The surface we are looking at is formed by a helix, a neighbouring stretch of beta sheet and the tail of the chain, and it mixes hydrophobic side chains with charged ones. It belongs to a putative Se/S carrier protein-like domain-containing protein from Caminicella sporogenes, and the binder covering it is a nanobody. Every structure and outcome here comes from computation, and none has been checked by experiment.

Here is the target: MIAGQNAKYYLIVFNSKNHAYYLESILKKSGYNPKLINVPKYLSKHCSLGLIIYDENIVKFSIEKIEEKKLDIYKVYKYCFKNRKKIYEVIYKS

And here is the starting nanobody: EVQLQASGGGLVQAGGSLRLSCAASRSLNEFIRMGWYRQAPGKQRELVASIAVFDVTRYPDSVKGRFAISRDNAENTVYLQMNSLKPEDTAVYYCNTEDADSRQFWGQGTQVTVSS

In silico complex, binder last:
Amino acid sequence: MIAGQNAKYYLIVFNSKNHAYYLESILKKSGYNPKLINVPKYLSKHCSLGLIIYDENIVKFSIEKIEEKKLDIYKVYKYCFKNRKKIYEVIYKS
Amino acid sequence: EVQLQASGGGLVQAGGSLRLSCAASRSLNEFIRMGWYRQAPGKQRELVASIAVFDVTRYPDSVKGRFAISRDNAENTVYLQMNSLKPEDTAVYYCNTEDADSRQFWGQGTQVTVSS
Repeated sequence: MIAGQNAKYYLIVFNSKNHAYYLESILKKSGYNPKLINVPKYLSKHCSLGLIIYDENIVKFSIEKIEEKKLDIYKVYKYCFKNRKKIYEVIYKS
Repeated sequence: EVQLQASGGGLVQAGGSLRLSCAASRSLNEFIRMGWYRQAPGKQRELVASIAVFDVTRYPDSVKGRFAISRDNAENTVYLQMNSLKPEDTAVYYCNTEDADSRQFWGQGTQVTVSS
């Protein structure tokens, strides 16, 4: 079967590992279990943790918390697989 | 090159309302953050309202509940609705956008004067 569906998710890349854990814990307490990953080098400045989130409402909540608590993030990416290519689009940064 | 055209300023009595508009020469989807700043004589420029992806908004306490930022992607325009205006809101208001490469773009200021 030709893959006609694109996977879409969001990746929050943190400059501070502690802030990644903090937001992860907040999301878990609110009932959402994000994926915590080591971010590939081409998406970060250094060895960084990131959170993968599929639900746009959770991404919105996350950005609100980042603004409120002044969390140290590098970028938020939107990931789409399109025309046989991975596309990471920057949608937010601090 | 991004051009921002701010309009809608003027003279208004205290308690009144104004809506500022900022028309962009590019699609608003090219920006990760848009906002309004103001500067009164002798004061530093301060944030009044910002809007980011997913319409995440932010306001300082001085205007929270009275001002609302919004956008219309079809018209490439960002708005600032200012209600319950006070003389201390008197300032030059500037719109601003930021793209994914940290480049910032500023509109010309528009004067808002609130009389008692």

Residues are numbered sequentially along each chain, with no antibody scheme. The target's helix presents Glu56, Val59, Lys60, Ile63, Glu64 and Glu67. Its strands supply Tyr10, Val90, Ile91 and Tyr92, and Lys93 follows in the tail. Every change is made in the binder, and each candidate is compared with the running best, which is at first the starting design.

We begin in CDR2 with V53A/R58T. The binder's Val53 rests against the target's Ile91 and Tyr92, while Arg58 only grazes Glu67. The predicted effect is strongly positive, and this becomes the running best. Ala53 keeps the contact with Ile91, Thr58 makes a hydrogen bond to Glu67, and the binder's Ala100 loses its backbone hydrogen bond to Lys93. A smaller residue at 53 may let the loop settle more comfortably, but this candidate alone cannot divide the credit.

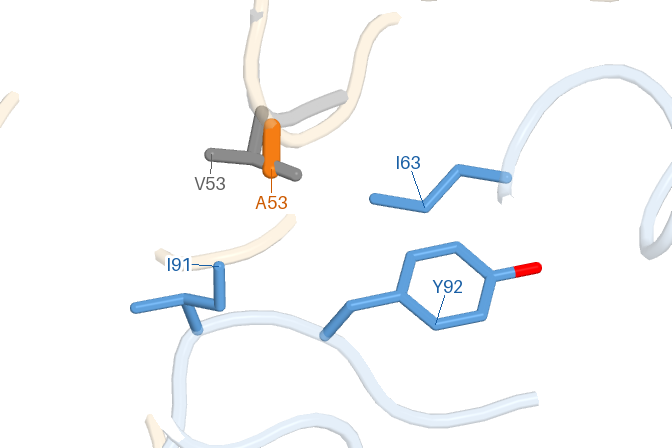
V53A beside the target's Ile63, Ile91 and Tyr92, with the old side chain in gray, the new one in orange and target residues in blue. The close-ups each come from a single predicted structure, whose polar contacts are dashed; the text follows the consensus of the predictions, so the two can differ.

Next door, A52V replaces an alanine that touches the target's Tyr92. This is predicted to be advantageous, so we carry it forward along with Ala53 and Thr58. Valine meets the same tyrosine, probably filling the space beside its ring more fully. Ala100 regains its backbone hydrogen bond to Lys93, while one from the backbone of the binder's Phe54 to Lys60 disappears.

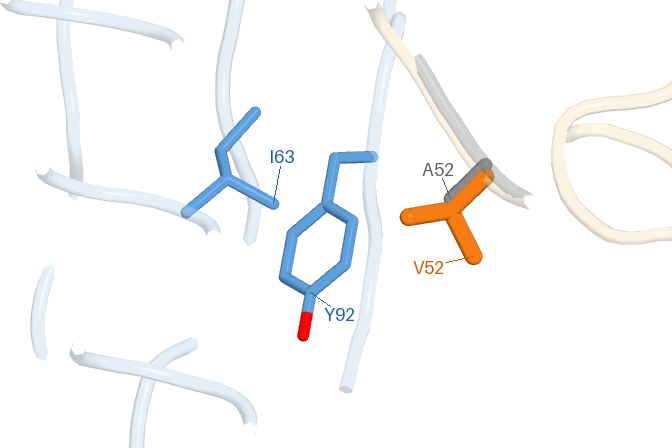
A52V with the target's Ile63 and Tyr92.

Now consider N29S/A53P. Asn29, in CDR1, has no lasting contact with the target, and Ala53 sits against Ile91. The modelled interaction gets much weaker. Ser29 is no more engaged than asparagine, and Pro53 merely brushes Ile63, Ile91 and Tyr92. The Phe54 backbone bond returns, but the binder's Arg33 loses its hydrogen bond to the backbone of Lys93, and Val56 leaves Lys60. Proline's rigid ring may distort CDR2, although we cannot exclude an effect of the serine.

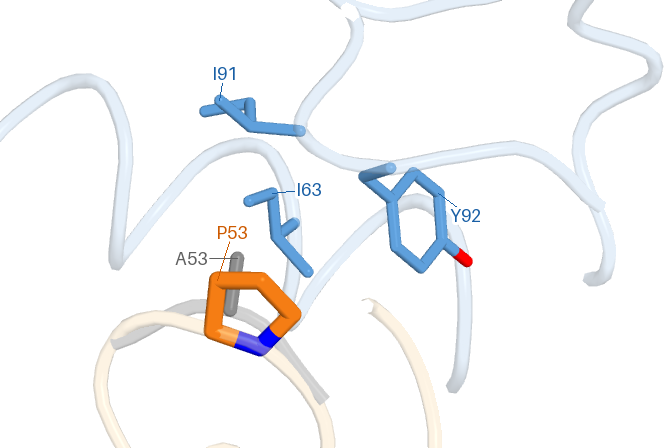
A53P near Ile63, Ile91 and Tyr92 of the target.

F54S changes a CDR2 residue that lies among the target's Tyr10, Glu56, Val59, Lys60, Ile63 and Ile91, where helix meets sheet. This candidate is expected to be a far weaker binder. It cannot be placed reliably on the target, so we have no new contacts to read. A small, polar serine presumably leaves empty the largely hydrophobic hollow that the phenyl ring fills.

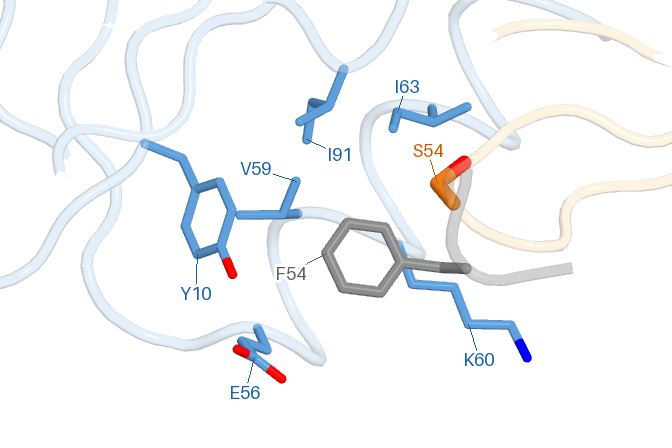
F54S, with the variant laid onto the earlier design's pose, among the target's Tyr10, Glu56, Val59, Lys60, Ile63 and Ile91.

With V52Y we return to the valine beside the target's Tyr92. The change is predicted to be very damaging. The new tyrosine touches Tyr92 and Glu67 and hydrogen-bonds to the glutamate, and the Phe54 backbone bond appears again. However, Arg33 loses both its salt bridge with Glu67 and its bond to the Lys93 backbone, and Thr58 now touches Glu67 without a hydrogen bond. The ring seems to make its own contacts by displacing those of its neighbours.

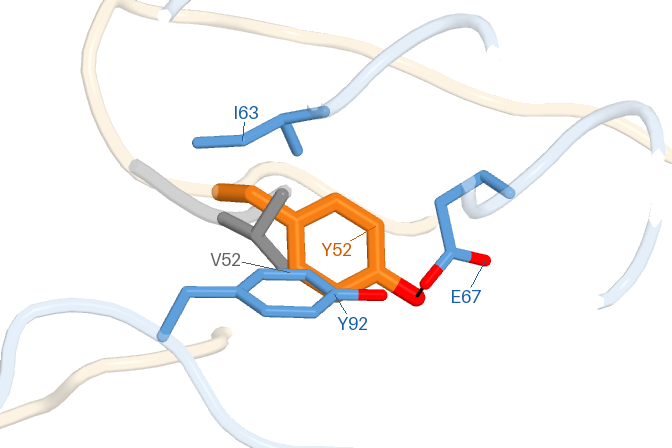
V52Y alongside the target's Ile63, Glu67 and Tyr92.

Over in CDR3 we have A100F/S102D. Ala100 lies against the target's Val90 and bonds to Lys93 through its backbone, and Ser102 also hydrogen-bonds to that lysine. Here the predicted effect is negative. Phe100 keeps alanine's contacts and adds Ile91, and Asp102 forms a salt bridge with Lys93. That sounds attractive, yet Arg33 loses its hold on the Lys93 backbone and Ala53 comes away from Ile91. The pair may shift the binder along the strand, and we cannot say which change is responsible.

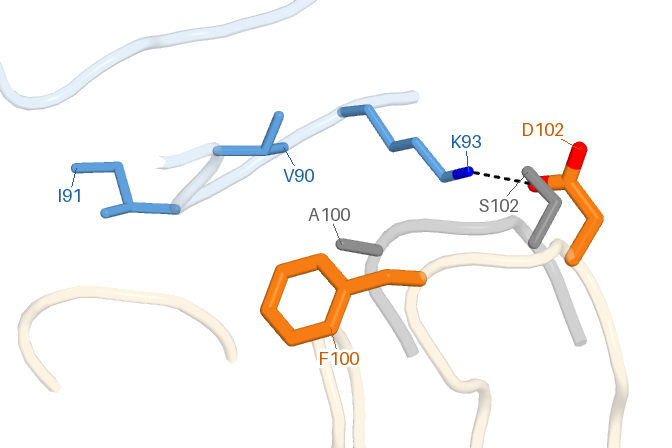
A100F/S102D facing the target's Val90, Ile91 and Lys93.

R33F takes us to CDR1, where the arginine links the target's helix and tail by pairing with Glu67 and hydrogen-bonding to the Lys93 backbone. This is predicted to be highly harmful. Phenylalanine finds no persistent partner, and Ala100 loses its contacts with Val90 and Lys93 as well. An aromatic ring offers neither positive charge nor a hydrogen-bond donor, which is probably what this polar spot calls for.

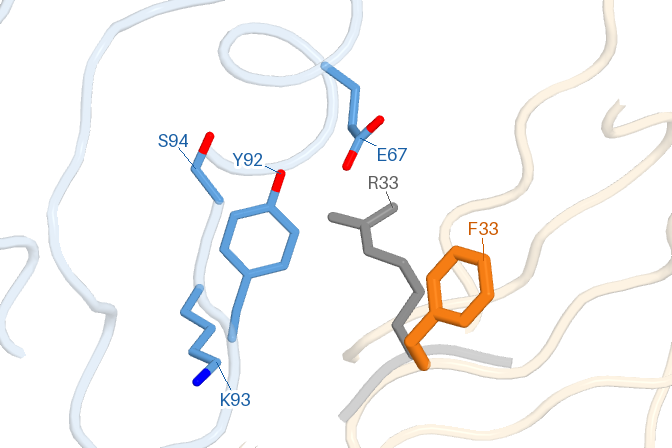
R33F with Glu67, Tyr92, Lys93 and Ser94 of the target.

V52I adds a single carbon to the valine that contacts the target's Tyr92. We get a candidate expected to bind much more weakly. Isoleucine retains Tyr92 and extends to Ile63 and Glu67, while Thr58 loses its hydrogen bond to Glu67. Those contacts hardly explain so large an effect. Taken with alanine and tyrosine, though, the result suggests a tight space that valine fills and larger residues crowd.

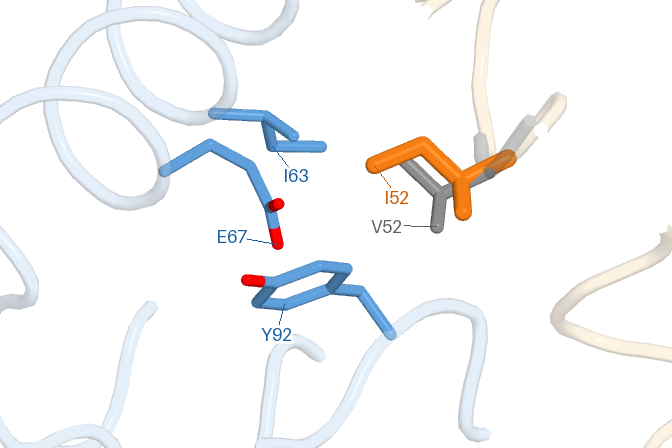
V52I next to the target's Ile63, Glu67 and Tyr92.

Further along CDR2, V56Y alters a valine lying across Lys60, Ile63 and Glu64 on the target's helix. The predicted effect is strongly negative, and no dependable binding arrangement emerges. Valine can nestle against the isoleucine and the carbon stems of the charged residues, whereas tyrosine may be too bulky to fit there.

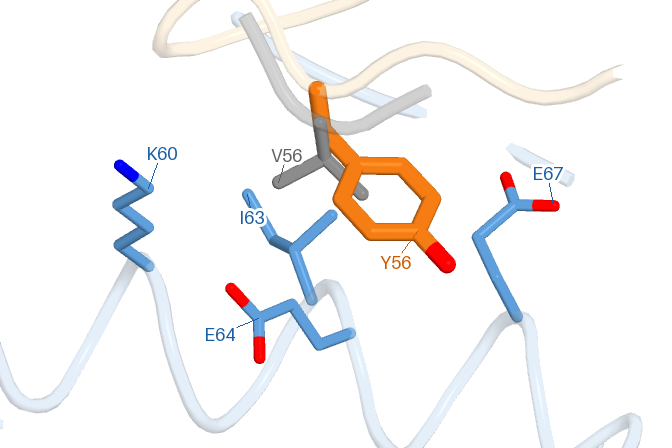
V56Y by the target's Lys60, Ile63, Glu64 and Glu67.

V56T/A100P changes that same valine together with Ala100, the binder's contact with Val90 and Lys93. The modelled interaction weakens sharply. Thr56 keeps Ile63 and Glu64 but lets go of Lys60, which instead bonds to the Phe54 backbone. Pro100 stays against Val90 but lacks the backbone bond to Lys93. Threonine puts a hydroxyl where a methyl was, and proline constrains the backbone and removes its NH, so either could be at fault.

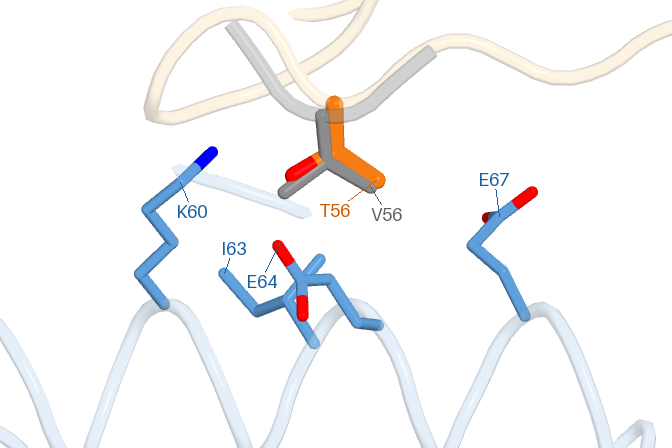
V56T by Lys60, Ile63, Glu64 and Glu67 of the target.

T58R restores the starting residue in place of the threonine that hydrogen-bonds to the target's Glu67. This is predicted to be tolerated, with essentially no difference, and the running best keeps threonine. Arginine leans against Glu67 without that bond, so the bond appears dispensable. This also suggests that V53A supplied most of the gain in our first candidate, with the caution that position 52 has changed since then.

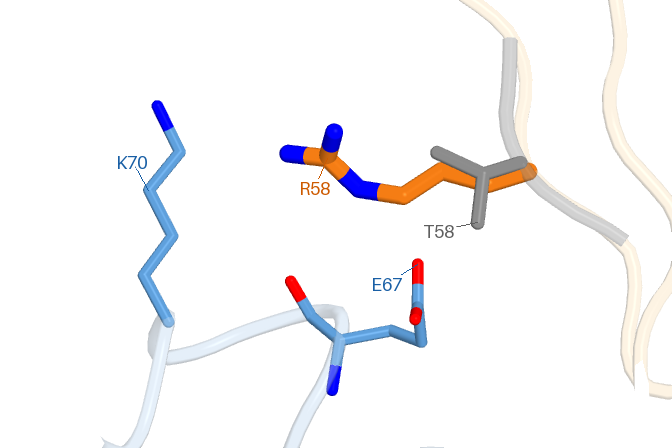
T58R with the target's Glu67 and Lys70.

R33A trims back the arginine that engages the target's Glu67 and the backbone of Lys93. A much weaker binder is expected. Alanine makes no sustained contact with the target. Since a small replacement and a large one both fare badly, the likely cause is the loss of arginine's charged, hydrogen-bonding tip.

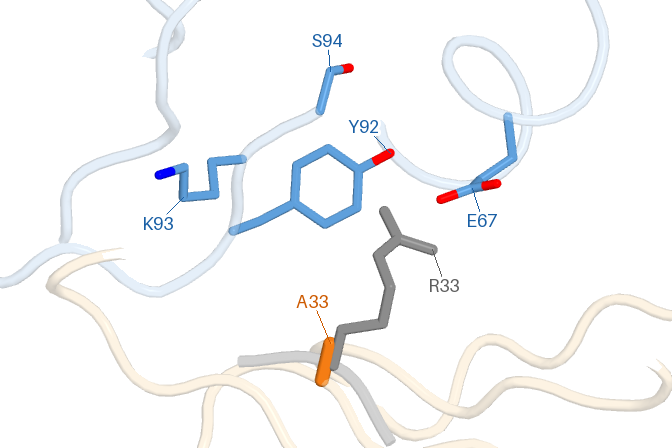
R33A near the target's Glu67, Tyr92, Lys93 and Ser94.

Its CDR1 neighbour is the subject of I32Y. The isoleucine lies along the target's Ile91, Tyr92 and Lys93. The change is predicted to be harmful. Tyrosine keeps those partners, reaches Val90 and hydrogen-bonds to its backbone, and the binder's Val52 picks up Glu67. Meanwhile Arg33 loses its bond to the Lys93 backbone, Ala53 leaves Ile91 and Ala100 leaves Val90. The larger side chain apparently nudges all three loops out of place.

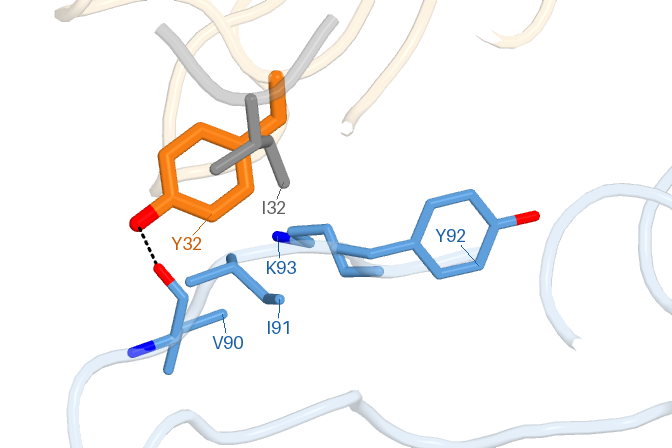
I32Y against the target's Val90, Ile91, Tyr92 and Lys93.

T58I swaps the threonine bonded to the target's Glu67 for a hydrophobic residue that is also branched. It is predicted to be harmless but brings no clear gain, so the running best stands. Isoleucine simply rests against Glu67. With threonine, arginine and isoleucine faring alike, this position seems to ask little of its side chain.

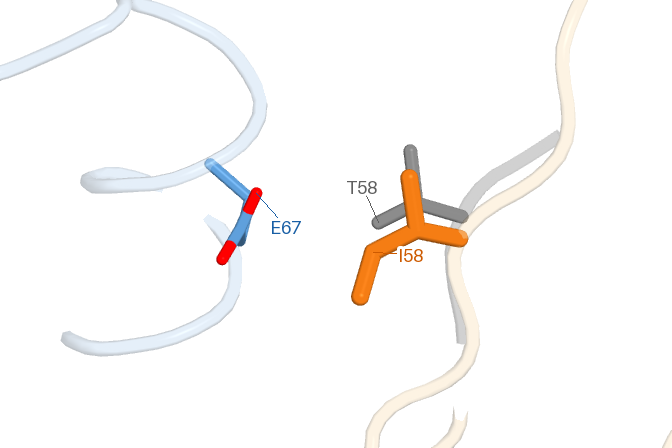
T58I beside Glu67 of the target.

F54W/D101R involves the phenylalanine lodged between the target's helix and sheet, and a CDR3 aspartate in only glancing contact with Lys93. The pair is predicted to be severely damaging, and the complex has no trustworthy placement. Tryptophan may overfill the hollow, or the new arginine may be repelled by Lys93. We cannot separate those possibilities.

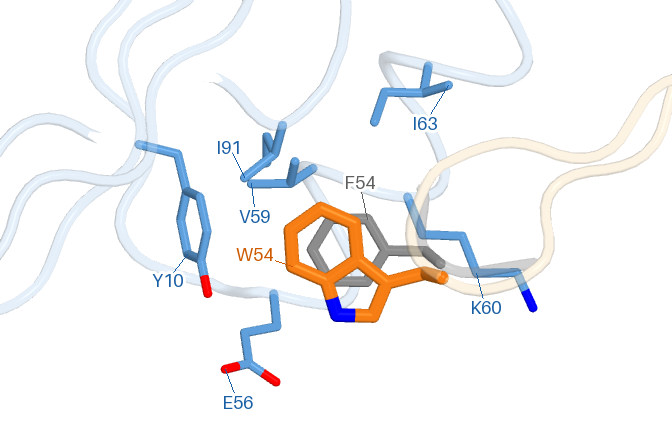
F54W among the target's Tyr10, Glu56, Val59, Lys60, Ile63 and Ile91.

A100K puts a long, charged side chain in place of the alanine that touches the target's Val90 and bonds to Lys93. The modelled interaction is about as strong as before, and alanine stays. Lys100 preserves the backbone bond and exchanges the Val90 contact for a salt bridge with the target's Glu89. The trade appears to be an even one, perhaps because exposed salt bridges compete with water.

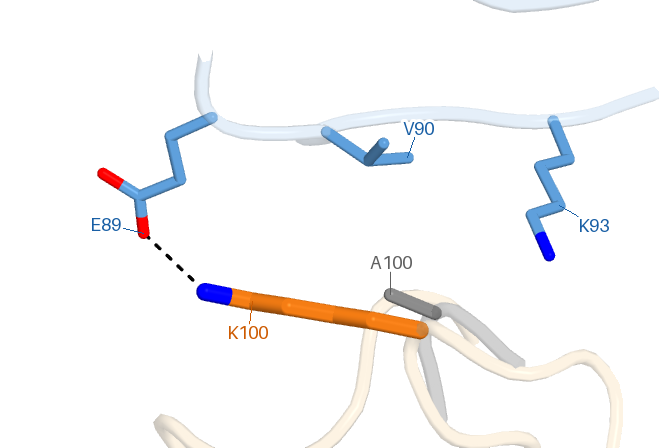
A100K with the target's Glu89, Val90 and Lys93.

The best design overall is therefore the second candidate, carrying A52V/V53A/R58T. Its interface is modelled with confidence, and it is expected to be a far stronger binder than the starting nanobody.

Here is its sequence: EVQLQASGGGLVQAGGSLRLSCAASRSLNEFIRMGWYRQAPGKQRELVASIVAFDVTTYPDSVKGRFAISRDNAENTVYLQMNSLKPEDTAVYYCNTEDADSRQFWGQGTQVTVSS

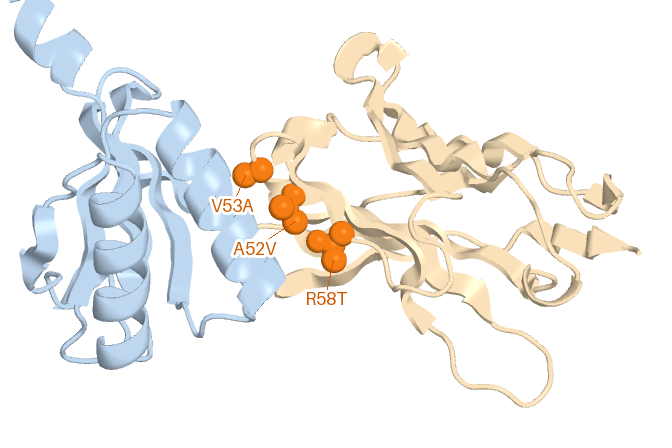
The whole final complex, with the target in pale blue, the binder in pale orange and side chains that differ from the start as orange spheres.

So what does this target want from a binder? The predictions favor two anchors: phenylalanine at binder position 54, in the hollow between helix and sheet, and arginine at 33, bridging the target's Glu67 and Lys93 backbone. Around them they favor compact hydrophobic residues, with Ile32 along the strand, Val52 against Tyr92, Ala53 against Ile91 and Val56 on the helix. Position 58 accepts varied chemistry. Position 100 takes alanine or lysine, both of which keep the backbone bond to Lys93, and Ser102 bonds to that lysine too.

The predictions argue against stripping either anchor and against extra bulk at 32, 52 or 56. Proline at 53 or 100, threonine at 56 and tryptophan at 54 are suspect, though each is seen only alongside another change. Above all, the models favor a snug fit over added contacts, especially when a new contact comes at the price of Arg33's hold on the target's backbone.